Swapping side chains on a minibinder for an Actinidia TPR-like protein

The surface this binder covers is a mostly helical patch on a tetratricopeptide repeat (TPR)-like superfamily protein from Actinidia. Aliphatic, aromatic and sulfur-containing side chains make up much of it, with polar and charged groups among and around them. The binder, a 71-residue miniprotein, lays two helices across the patch.

Target sequence: MGFDSYIHVSNALISMYCKCGDVKEALYMFKNMHIKDPVTWNSMIAGYAQHGLALEAIDLFEEMTKQKKPETETITYLGVLSSCRHACFVQQGLFYFNSMAEYGLEPELDHYSCIVDLLGRAGDLEKARDFIRKLPNSPNGVIWGSLLSSCRVHENVWIRIEASNV

Starting binder: MSKELKFLVTLKIDVKLGKRKAEKLESEEEKKEALEEFDKLEKILDKPLDEKYADMAEEIEKIINDELAKN

In silico complex, binder last:
Amino acid sequence: MGFDSYIHVSNALISMYCKCGDVKEALYMFKNMHIKDPVTWNSMIAGYAQHGLALEAIDLFEEMTKQKKPETETITYLGVLSSCRHACFVQQGLFYFNSMAEYGLEPELDHYSCIVDLLGRAGDLEKARDFIRKLPNSPNGVIWGSLLSSCRVHENVWIRIEASNV
Amino acid sequence: MSKELKFLVTLKIDVKLGKRKAEKLESEEEKKEALEEFDKLEKILDKPLDEKYADMAEEIEKIINDELAKN
């Protein structure tokens, strides 16, 4: 009852402190909360990701998933995948993406786009193409647009790969 | 002081300190948005303070002001 009624204030404080650039104070608030809900974890993970603290975001996600009855959400996974994308952690990003099914979570467009962007930025264009070909239903123009945007950074490599497959 | 009151006062102090940090943001648009969000949070905290702890309002205000003066 009492303190649970104000968890959303604590969550908002974490988010606002991260936006104000004070990730250390946000972490202090996070650590002092007696009760944490999925929004609490996501807010702190997102704060780390927004500041490029990819290892910290990933470590905090791992801590969350080790709880007794962990409750995780698609938004939490998006934060973790974004951290992998920022750090170019290709294998970890793919691992987390594939692990969404263990929690009954279906990847959304943003999760797919994040992985495609990760693979493209890492220069792993063959894996990016294989990943897109395995997508359910049909290729999405947004996903292909994300891949093409990443290819402009690596344009000579991308052109050669596409030419070799024609 | 009850656990609930201490918790509410601590959060209100955190909101007021957060407003100080928001005043230092370079973007006027971001500053305005942050201050508006902190104001909303403060109103949420003030409701139980005004309704349940009105008889302690002067003590609460002193505690908050003393803590803000340390920073």
């Amino acid at each position: 009852m009492g303190f649970d009624s104000y968890i959303h204030v604590s969550n908002a404080l974490i988010s606002m402190y991260c936006k104000c650039g004070d990730v250390k104070e946000a972490l202090y608030m996070f650590k002092n909360m007696h009760i944490k809900d999925p929004v609490t974890w996501n807010s702190m993970i997102a704060g780390y990701a927004q500041h490029g603290l990819a290892l910290e975001a990933i470590d905090l996600f791992e801590e969350m998933t080790k709880q007794k009855k962990p409750e995780t959400e698609t938004i939490t996974y998006l934060g973790v995948l974004s951290s992998c994308r920022h750090a170019c952690f290709v294998q970890q990003g793919l691992f987390y993406f594939n692990s969404m099914a263990e929690y009954g979570l279906e990847p959304e467009l943003d999760h797919y786009s994040c992985i495609v962007d990760l693979l493209g930025r890492a220069g792993d264009l063959e894996k990016a193409r294989d990943f897109i070909r395995k997508l359910p239903n049909s290729p999405n123009g947004v996903i292909w647009g994300s891949l093409l945007s990443s290819c402009r950074v690596h344009e000579n490599v991308w052109i050669r790969i596409e030419a070799s497959n024609v | 002081m009850s656990k609930e009151l201490k918790f509410l006062v601590t959060l209100k102090i955190d909101v007021k300190l957060g407003k100080r940090k928001a005043e230092k943001l370079e973007s006027e648009e971001e500053k305005k948005e942050a201050l508006e969000e902190f104001d909303k949070l403060e109103k949420i905290l003030d409701k139980p303070l005004d309704e349940k702890y009105a008889d302690m309002a002067e003590e609460i205000e002193k505690i908050i002001n003393d803590e803000l003066a340390k920073n």

Every structure and outcome here comes from computation, with no affinity measured. Each step makes one swap in the binder and compares it with the running best, initially the starting design.

Step 1. What happens on swapping proline 48 to phenylalanine, in the second helix?

Prediction: Computed binding goes down. The proline rests against the target's Tyr6. Its compact ring may fit where a projecting aromatic group cannot, though the variant has no reliable bound model to confirm this.

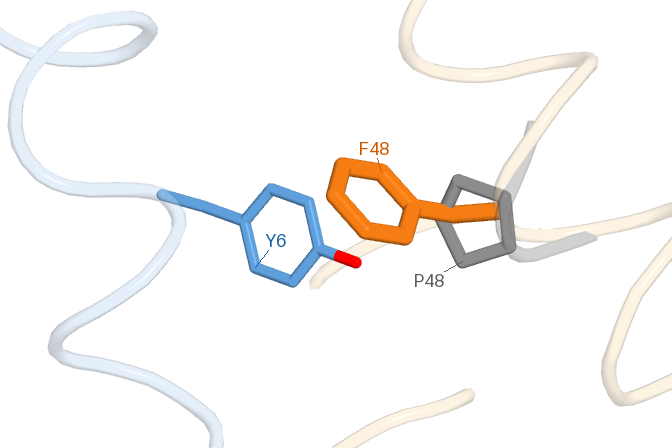
Proline 48 to phenylalanine, overlaid on the earlier pose near target Tyr6, with the old side chain gray, the new one orange and target residues blue. In every panel, a dashed line is a polar contact in that particular model; the text follows the consensus of the predictions, so the two can differ.

Step 2. How does phenylalanine 38 to methionine fare, on the same helix?

Prediction: It scores about level, so phenylalanine stays. The ring lies against the target's Leu13, Met16, Tyr17 and Cys20. Methionine's placement is uncertain, but as another sizeable hydrophobic residue it could cover similar ground.

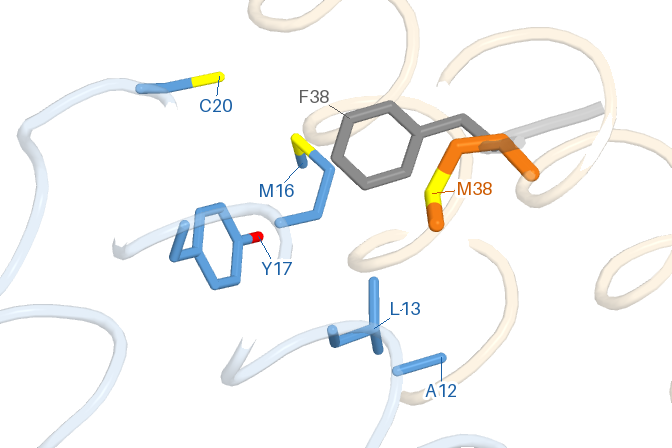
Phenylalanine 38 to methionine, with target Leu13, Met16, Tyr17 and Cys20.

Step 3. What about leucine 11 to phenylalanine, in the first helix?

Prediction: The variant scores below the running best. Leucine touches the target's Val9. The new complex cannot be modelled with confidence, so a poor fit for the bulkier, wholly nonpolar ring is only an inference.

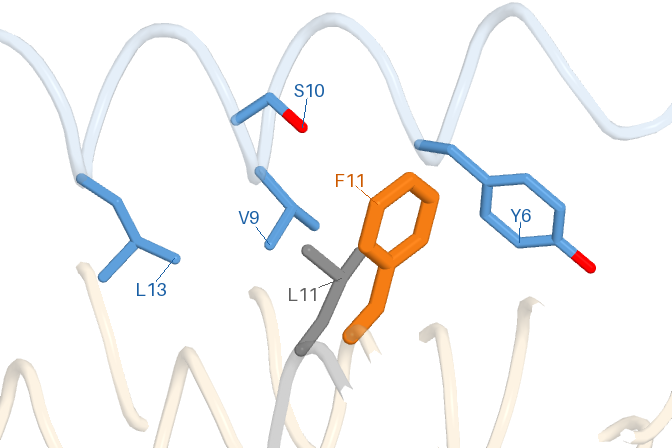
Leucine 11 to phenylalanine, with target Tyr6, Val9, Ser10 and Leu13.

Step 4. What does leucine 45 to phenylalanine do in the second helix?

Prediction: Computed binding drops. This leucine also meets the target's Val9. No dependable pose emerges for the variant, but a flat ring may nest against valine less neatly than a branched chain does.

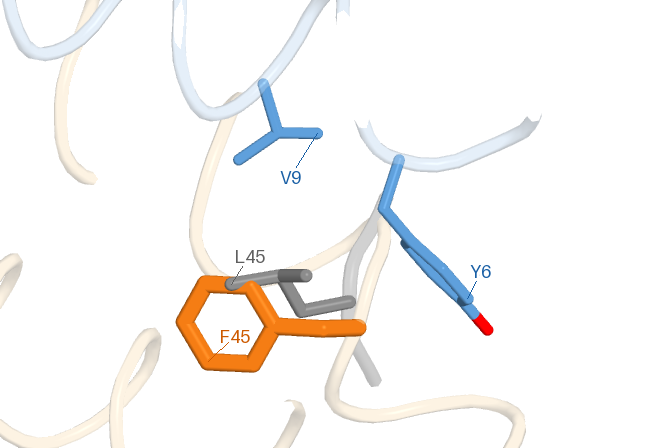
Leucine 45 to phenylalanine, beside target Tyr6 and Val9.

Step 5. How does valine 15 to tyrosine compare, in the first helix?

Prediction: It scores below the running best. Valine sits against the target's Leu13. Tyrosine's position is unresolved, and either its size or its hydroxyl could be hard to accommodate.

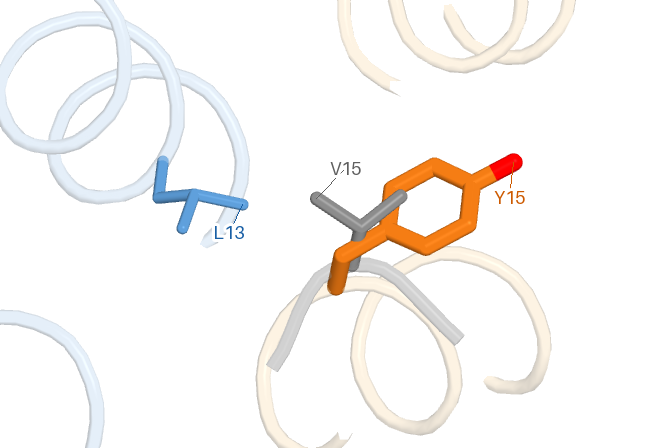
Valine 15 to tyrosine, beside target Leu13.

Step 6. And valine 15 to tryptophan?

Prediction: Computed binding goes down here too, with no trustworthy pose. Two different large aromatics lose to valine, which suggests limited room beside the target's Leu13.

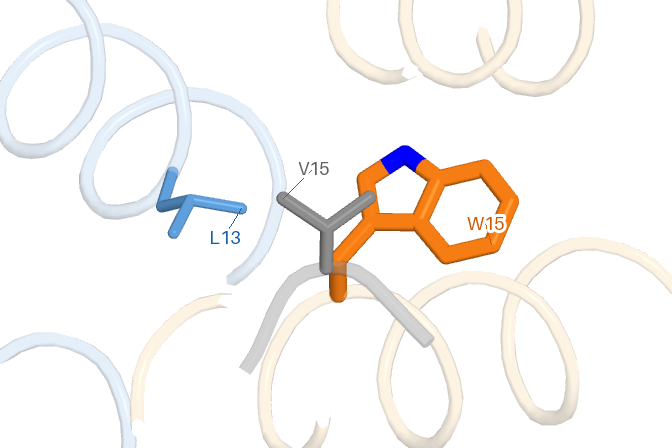
Valine 15 to tryptophan, beside target Leu13.

Step 7. What follows from glutamate 4 to serine, early in the first helix?

Prediction: The swap scores below the starting design, still the running best. Glutamate has no consistent target partner in that design and the variant's pose is uncertain, so the contacts do not explain the loss.

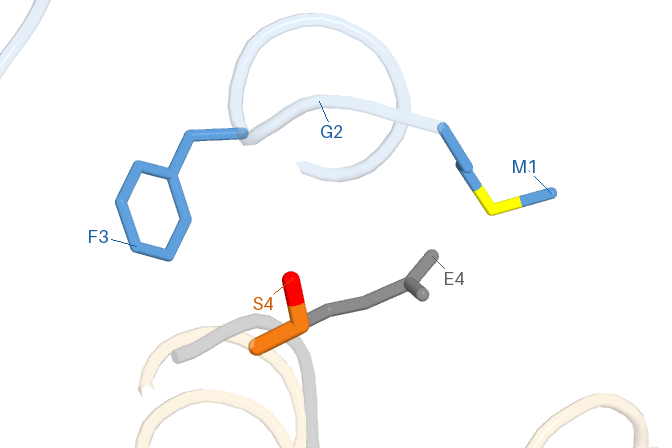
Glutamate 4 to serine, near target Met1, Gly2 and Phe3.

Step 8. How does leucine 11 to histidine fare?

Prediction: Computed binding goes up sharply, and this becomes the running best. Where leucine touched the target's Val9, histidine hydrogen-bonds to Ser10 and leans on Leu13. Its ring offers both a flat face for packing and nitrogens that can pair with a hydroxyl. Since phenylalanine loses here, the gain probably owes more to that polar pairing than to having a ring. The model also brings the binder's Asp14 close to the target's Glu25, both negatively charged.

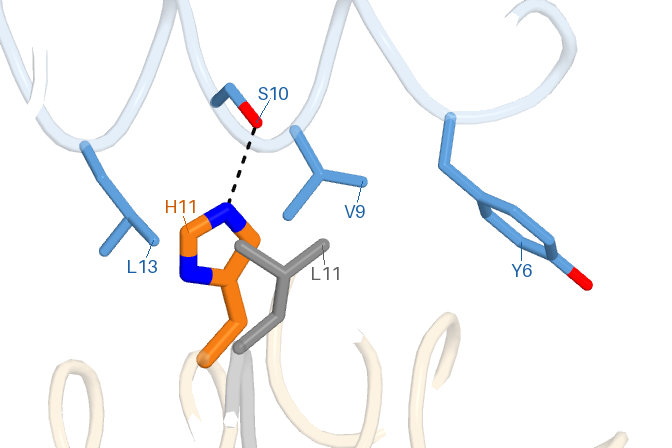
Leucine 11 to histidine, with target Tyr6, Val9, Ser10 and Leu13.

Step 9. What about lysine 3 to isoleucine, near the start of the first helix?

Prediction: Computed binding holds steady, and lysine stays. Both residues touch the target's Phe3, so lysine's carbon chain may already supply what that ring needs. A contact gained between binder Phe38 and target Cys20 brings no clear benefit.

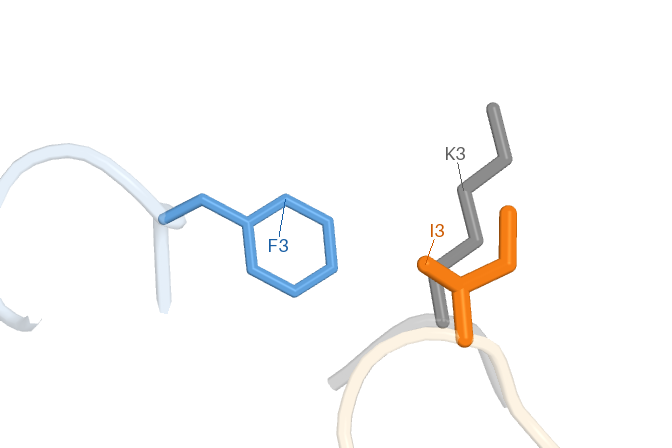
Lysine 3 to isoleucine, beside target Phe3.

Step 10. What does aspartate 14 to lysine do, farther along that helix?

Prediction: It scores above the running best and is carried forward with His11. Both residues make a backbone hydrogen bond to the target's Tyr17 and touch Met29. Lysine gives up aspartate's contact with Leu13, but also removes the negative charge near the target's Glu25. Relief of that repulsion is a likely reason for the gain, although binder Phe38 also picks up target Cys20.

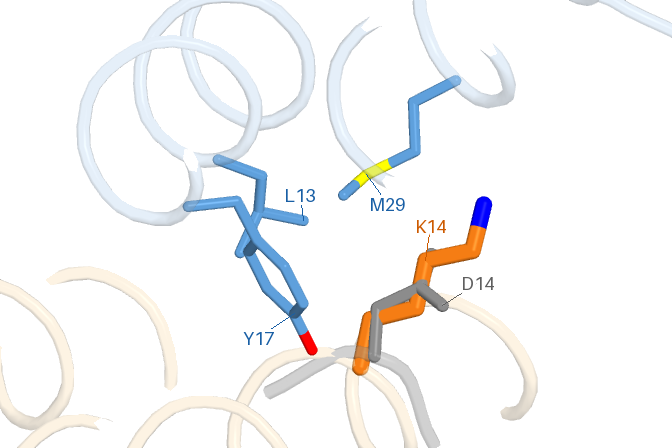
Aspartate 14 to lysine, with target Leu13, Tyr17 and Met29.

Step 11. What happens with leucine 25 to glutamate, in the loop between the helices?

Prediction: Computed binding falls steeply. Leucine covers the target's Cys20, and the variant cannot be placed reliably. A carboxylate is costly to take out of water, which plausibly makes it a poor cover for a largely nonpolar side chain.

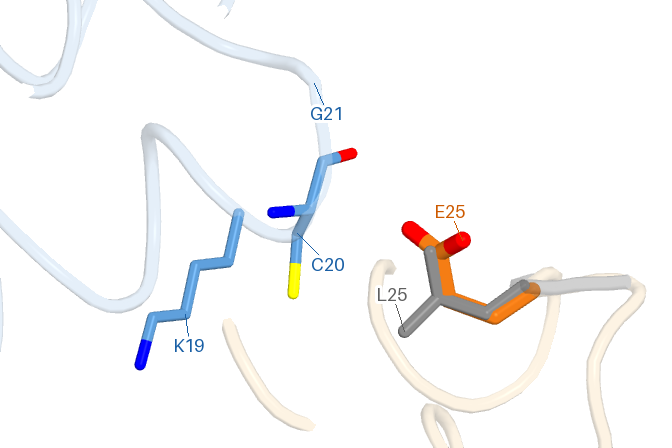
Leucine 25 to glutamate, overlaid on the earlier pose near target Lys19, Cys20 and Gly21.

Step 12. How does alanine 34 to arginine compare, in the second helix?

Prediction: It scores far below the running best. Alanine only grazes the target's Met16 and Cys20. There is no convincing pose for arginine, but a gap that suits a methyl group may be too tight and oily for a long, charged chain.

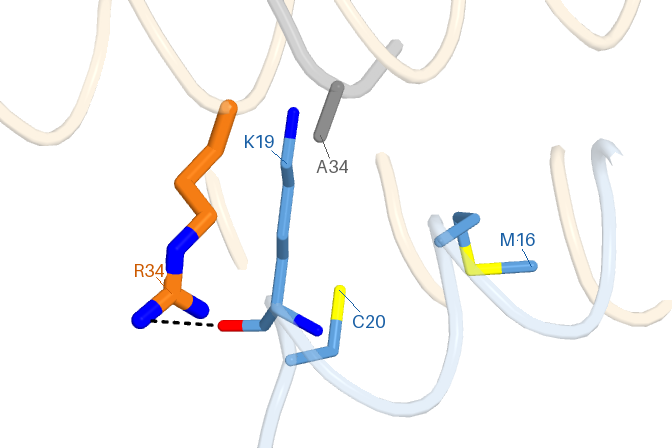
Alanine 34 to arginine, with target Met16, Lys19 and Cys20.

Step 13. What follows from phenylalanine 7 to isoleucine, in the first helix?

Prediction: The two score about the same, and phenylalanine is kept. Either lies against the target's Tyr6, suggesting that this contact needs no aromatic partner. Elsewhere, binder His11 gains target Val9 while Ile44 loses it, and binder Lys14 forms a salt bridge with target Glu25.

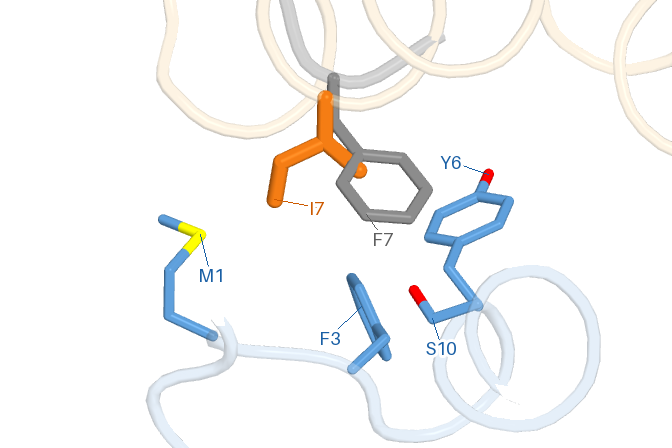
Phenylalanine 7 to isoleucine, with target Met1, Phe3, Tyr6 and Ser10.

Step 14. What about phenylalanine 38 to proline?

Prediction: Computed binding goes down a long way. Proline keeps the target's Met16 but loses Leu13, Tyr17 and Cys20, and binder Glu37 loses Met16. Proline also lacks the backbone hydrogen a helix relies on, so it may distort the binder. New contacts from binder Lys14, Val15 and Lys21, to target Glu25, Leu13 and Cys20 respectively, do not compensate.

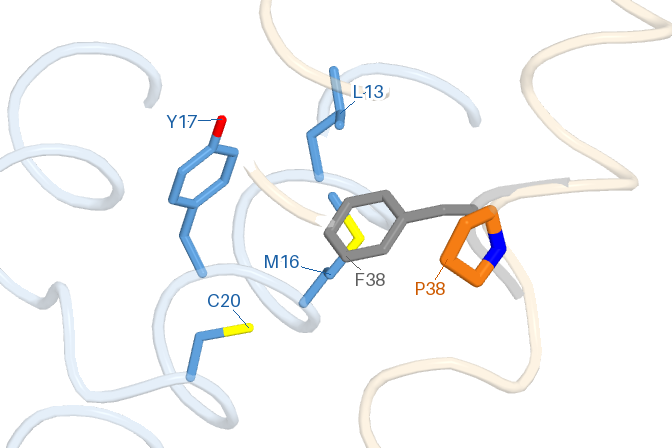
Phenylalanine 38 to proline, with target Leu13, Met16, Tyr17 and Cys20.

Step 15. What does isoleucine 44 to methionine do in the second helix?

Prediction: Computed binding is essentially unchanged, so isoleucine remains. The contact shifts from the target's Val9 to neighbouring His8, apparently an even trade.

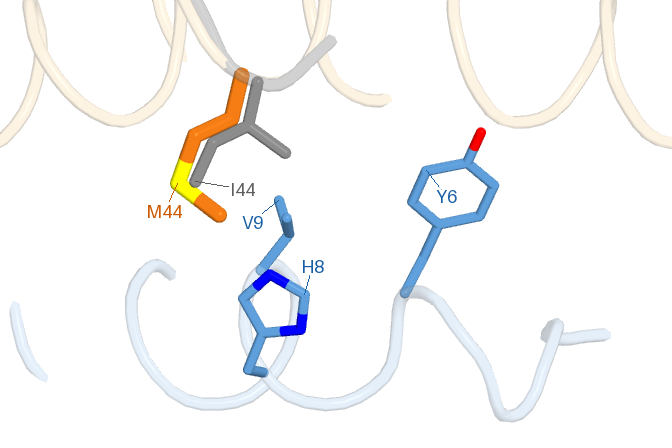
Isoleucine 44 to methionine, with target Tyr6, His8 and Val9.

Step 16. How does glycine 18 to tryptophan fare, in the first helix?

Prediction: The variant scores far below the running best. Glycine makes a backbone hydrogen bond to the target's Tyr17, and having no side chain probably permits that close approach. Tryptophan may force the surfaces apart, though its pose is too uncertain to tell.

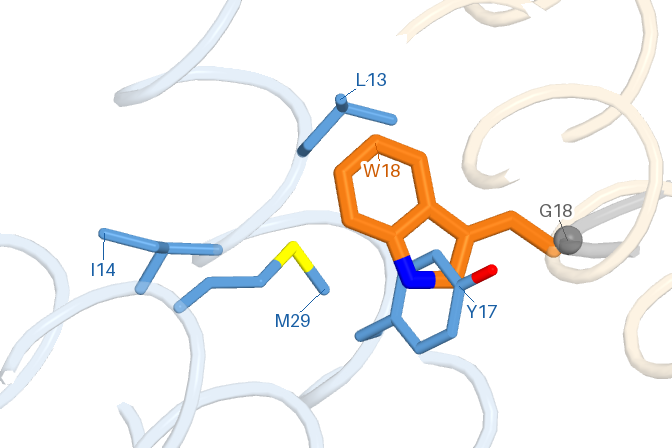
Glycine 18 to tryptophan, overlaid on the earlier pose near target Leu13, Ile14, Tyr17 and Met29.

Step 17. What happens with glutamate 30 to aspartate, in the second helix?

Prediction: It scores about even and is not kept. Neither residue holds a lasting contact with the target, and the swap preserves the charge.

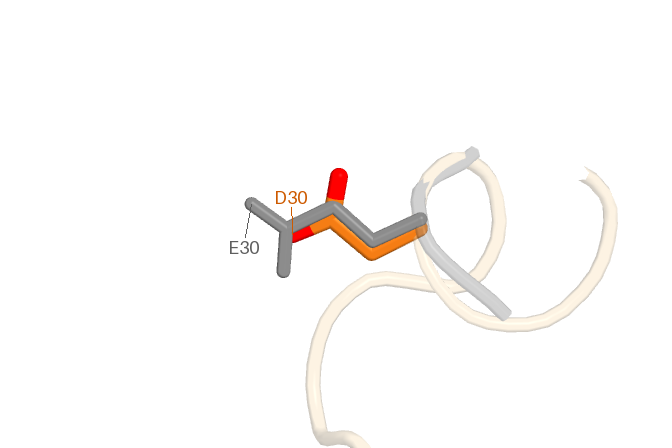
Glutamate 30 to aspartate, with no target residue near enough to draw.

Step 18. How does phenylalanine 38 to asparagine compare?

Prediction: Computed binding drops heavily. The small, polar asparagine merely brushes the target's Met16, giving up the ring's broad coverage. Binder His11, Glu37 and Ile44 also lose their packing, and the same gains seen with proline fail to offset this. With methionine level and both smaller residues far behind, hydrophobic bulk seems to be what matters here.

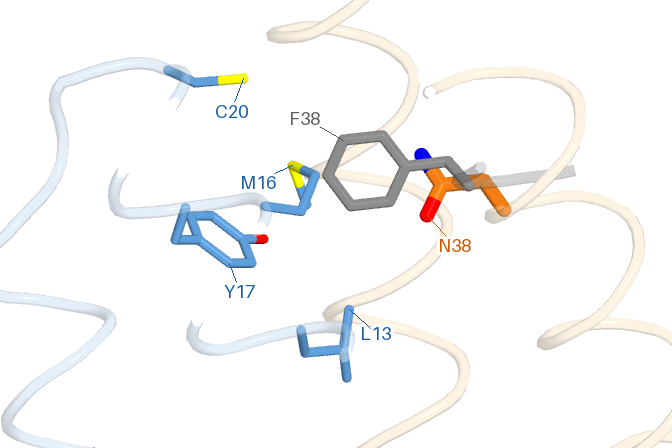
Phenylalanine 38 to asparagine, with target Leu13, Met16, Tyr17 and Cys20.

The overall best carries leucine 11 to histidine and aspartate 14 to lysine. It scores far above the start, with a confidently predicted interface.

Final binder: MSKELKFLVTHKIKVKLGKRKAEKLESEEEKKEALEEFDKLEKILDKPLDEKYADMAEEIEKIINDELAKN

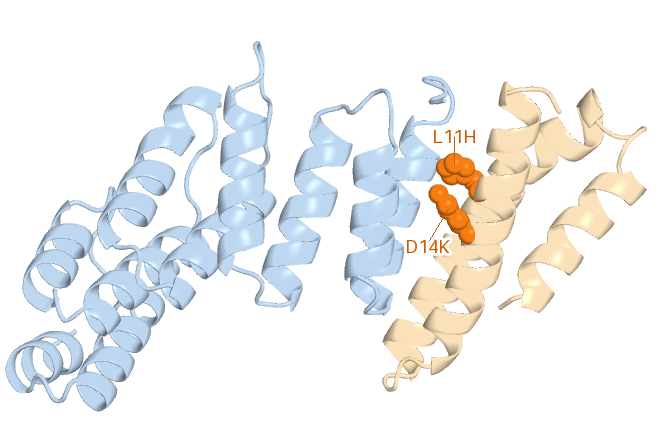
The final complex, with the target pale blue, the binder pale orange and side chains that differ from the start as orange spheres.

Against this target, the predictions favor a hydrophobic core with well-matched polar residues beside it. Binder position 38 needs a large nonpolar side chain over the target's Leu13, Met16, Tyr17 and Cys20. Around it, binder Leu25 covers Cys20, while Leu41, Ile44 and Leu45 gather on the target's Val9. Position 11 does best with histidine, which hydrogen-bonds to target Ser10, and position 14 prefers lysine to aspartate near target Glu25. Positions 3, 7 and 44 tolerate the hydrophobic alternatives tried.

The predictions also favor keeping Val15, Gly18, Ala34 and Pro48 compact, and retaining Glu4 over serine. They argue against large aromatics at 11, 15, 18, 45 and 48, glutamate at 25, arginine at 34, and proline or a small polar residue at 38.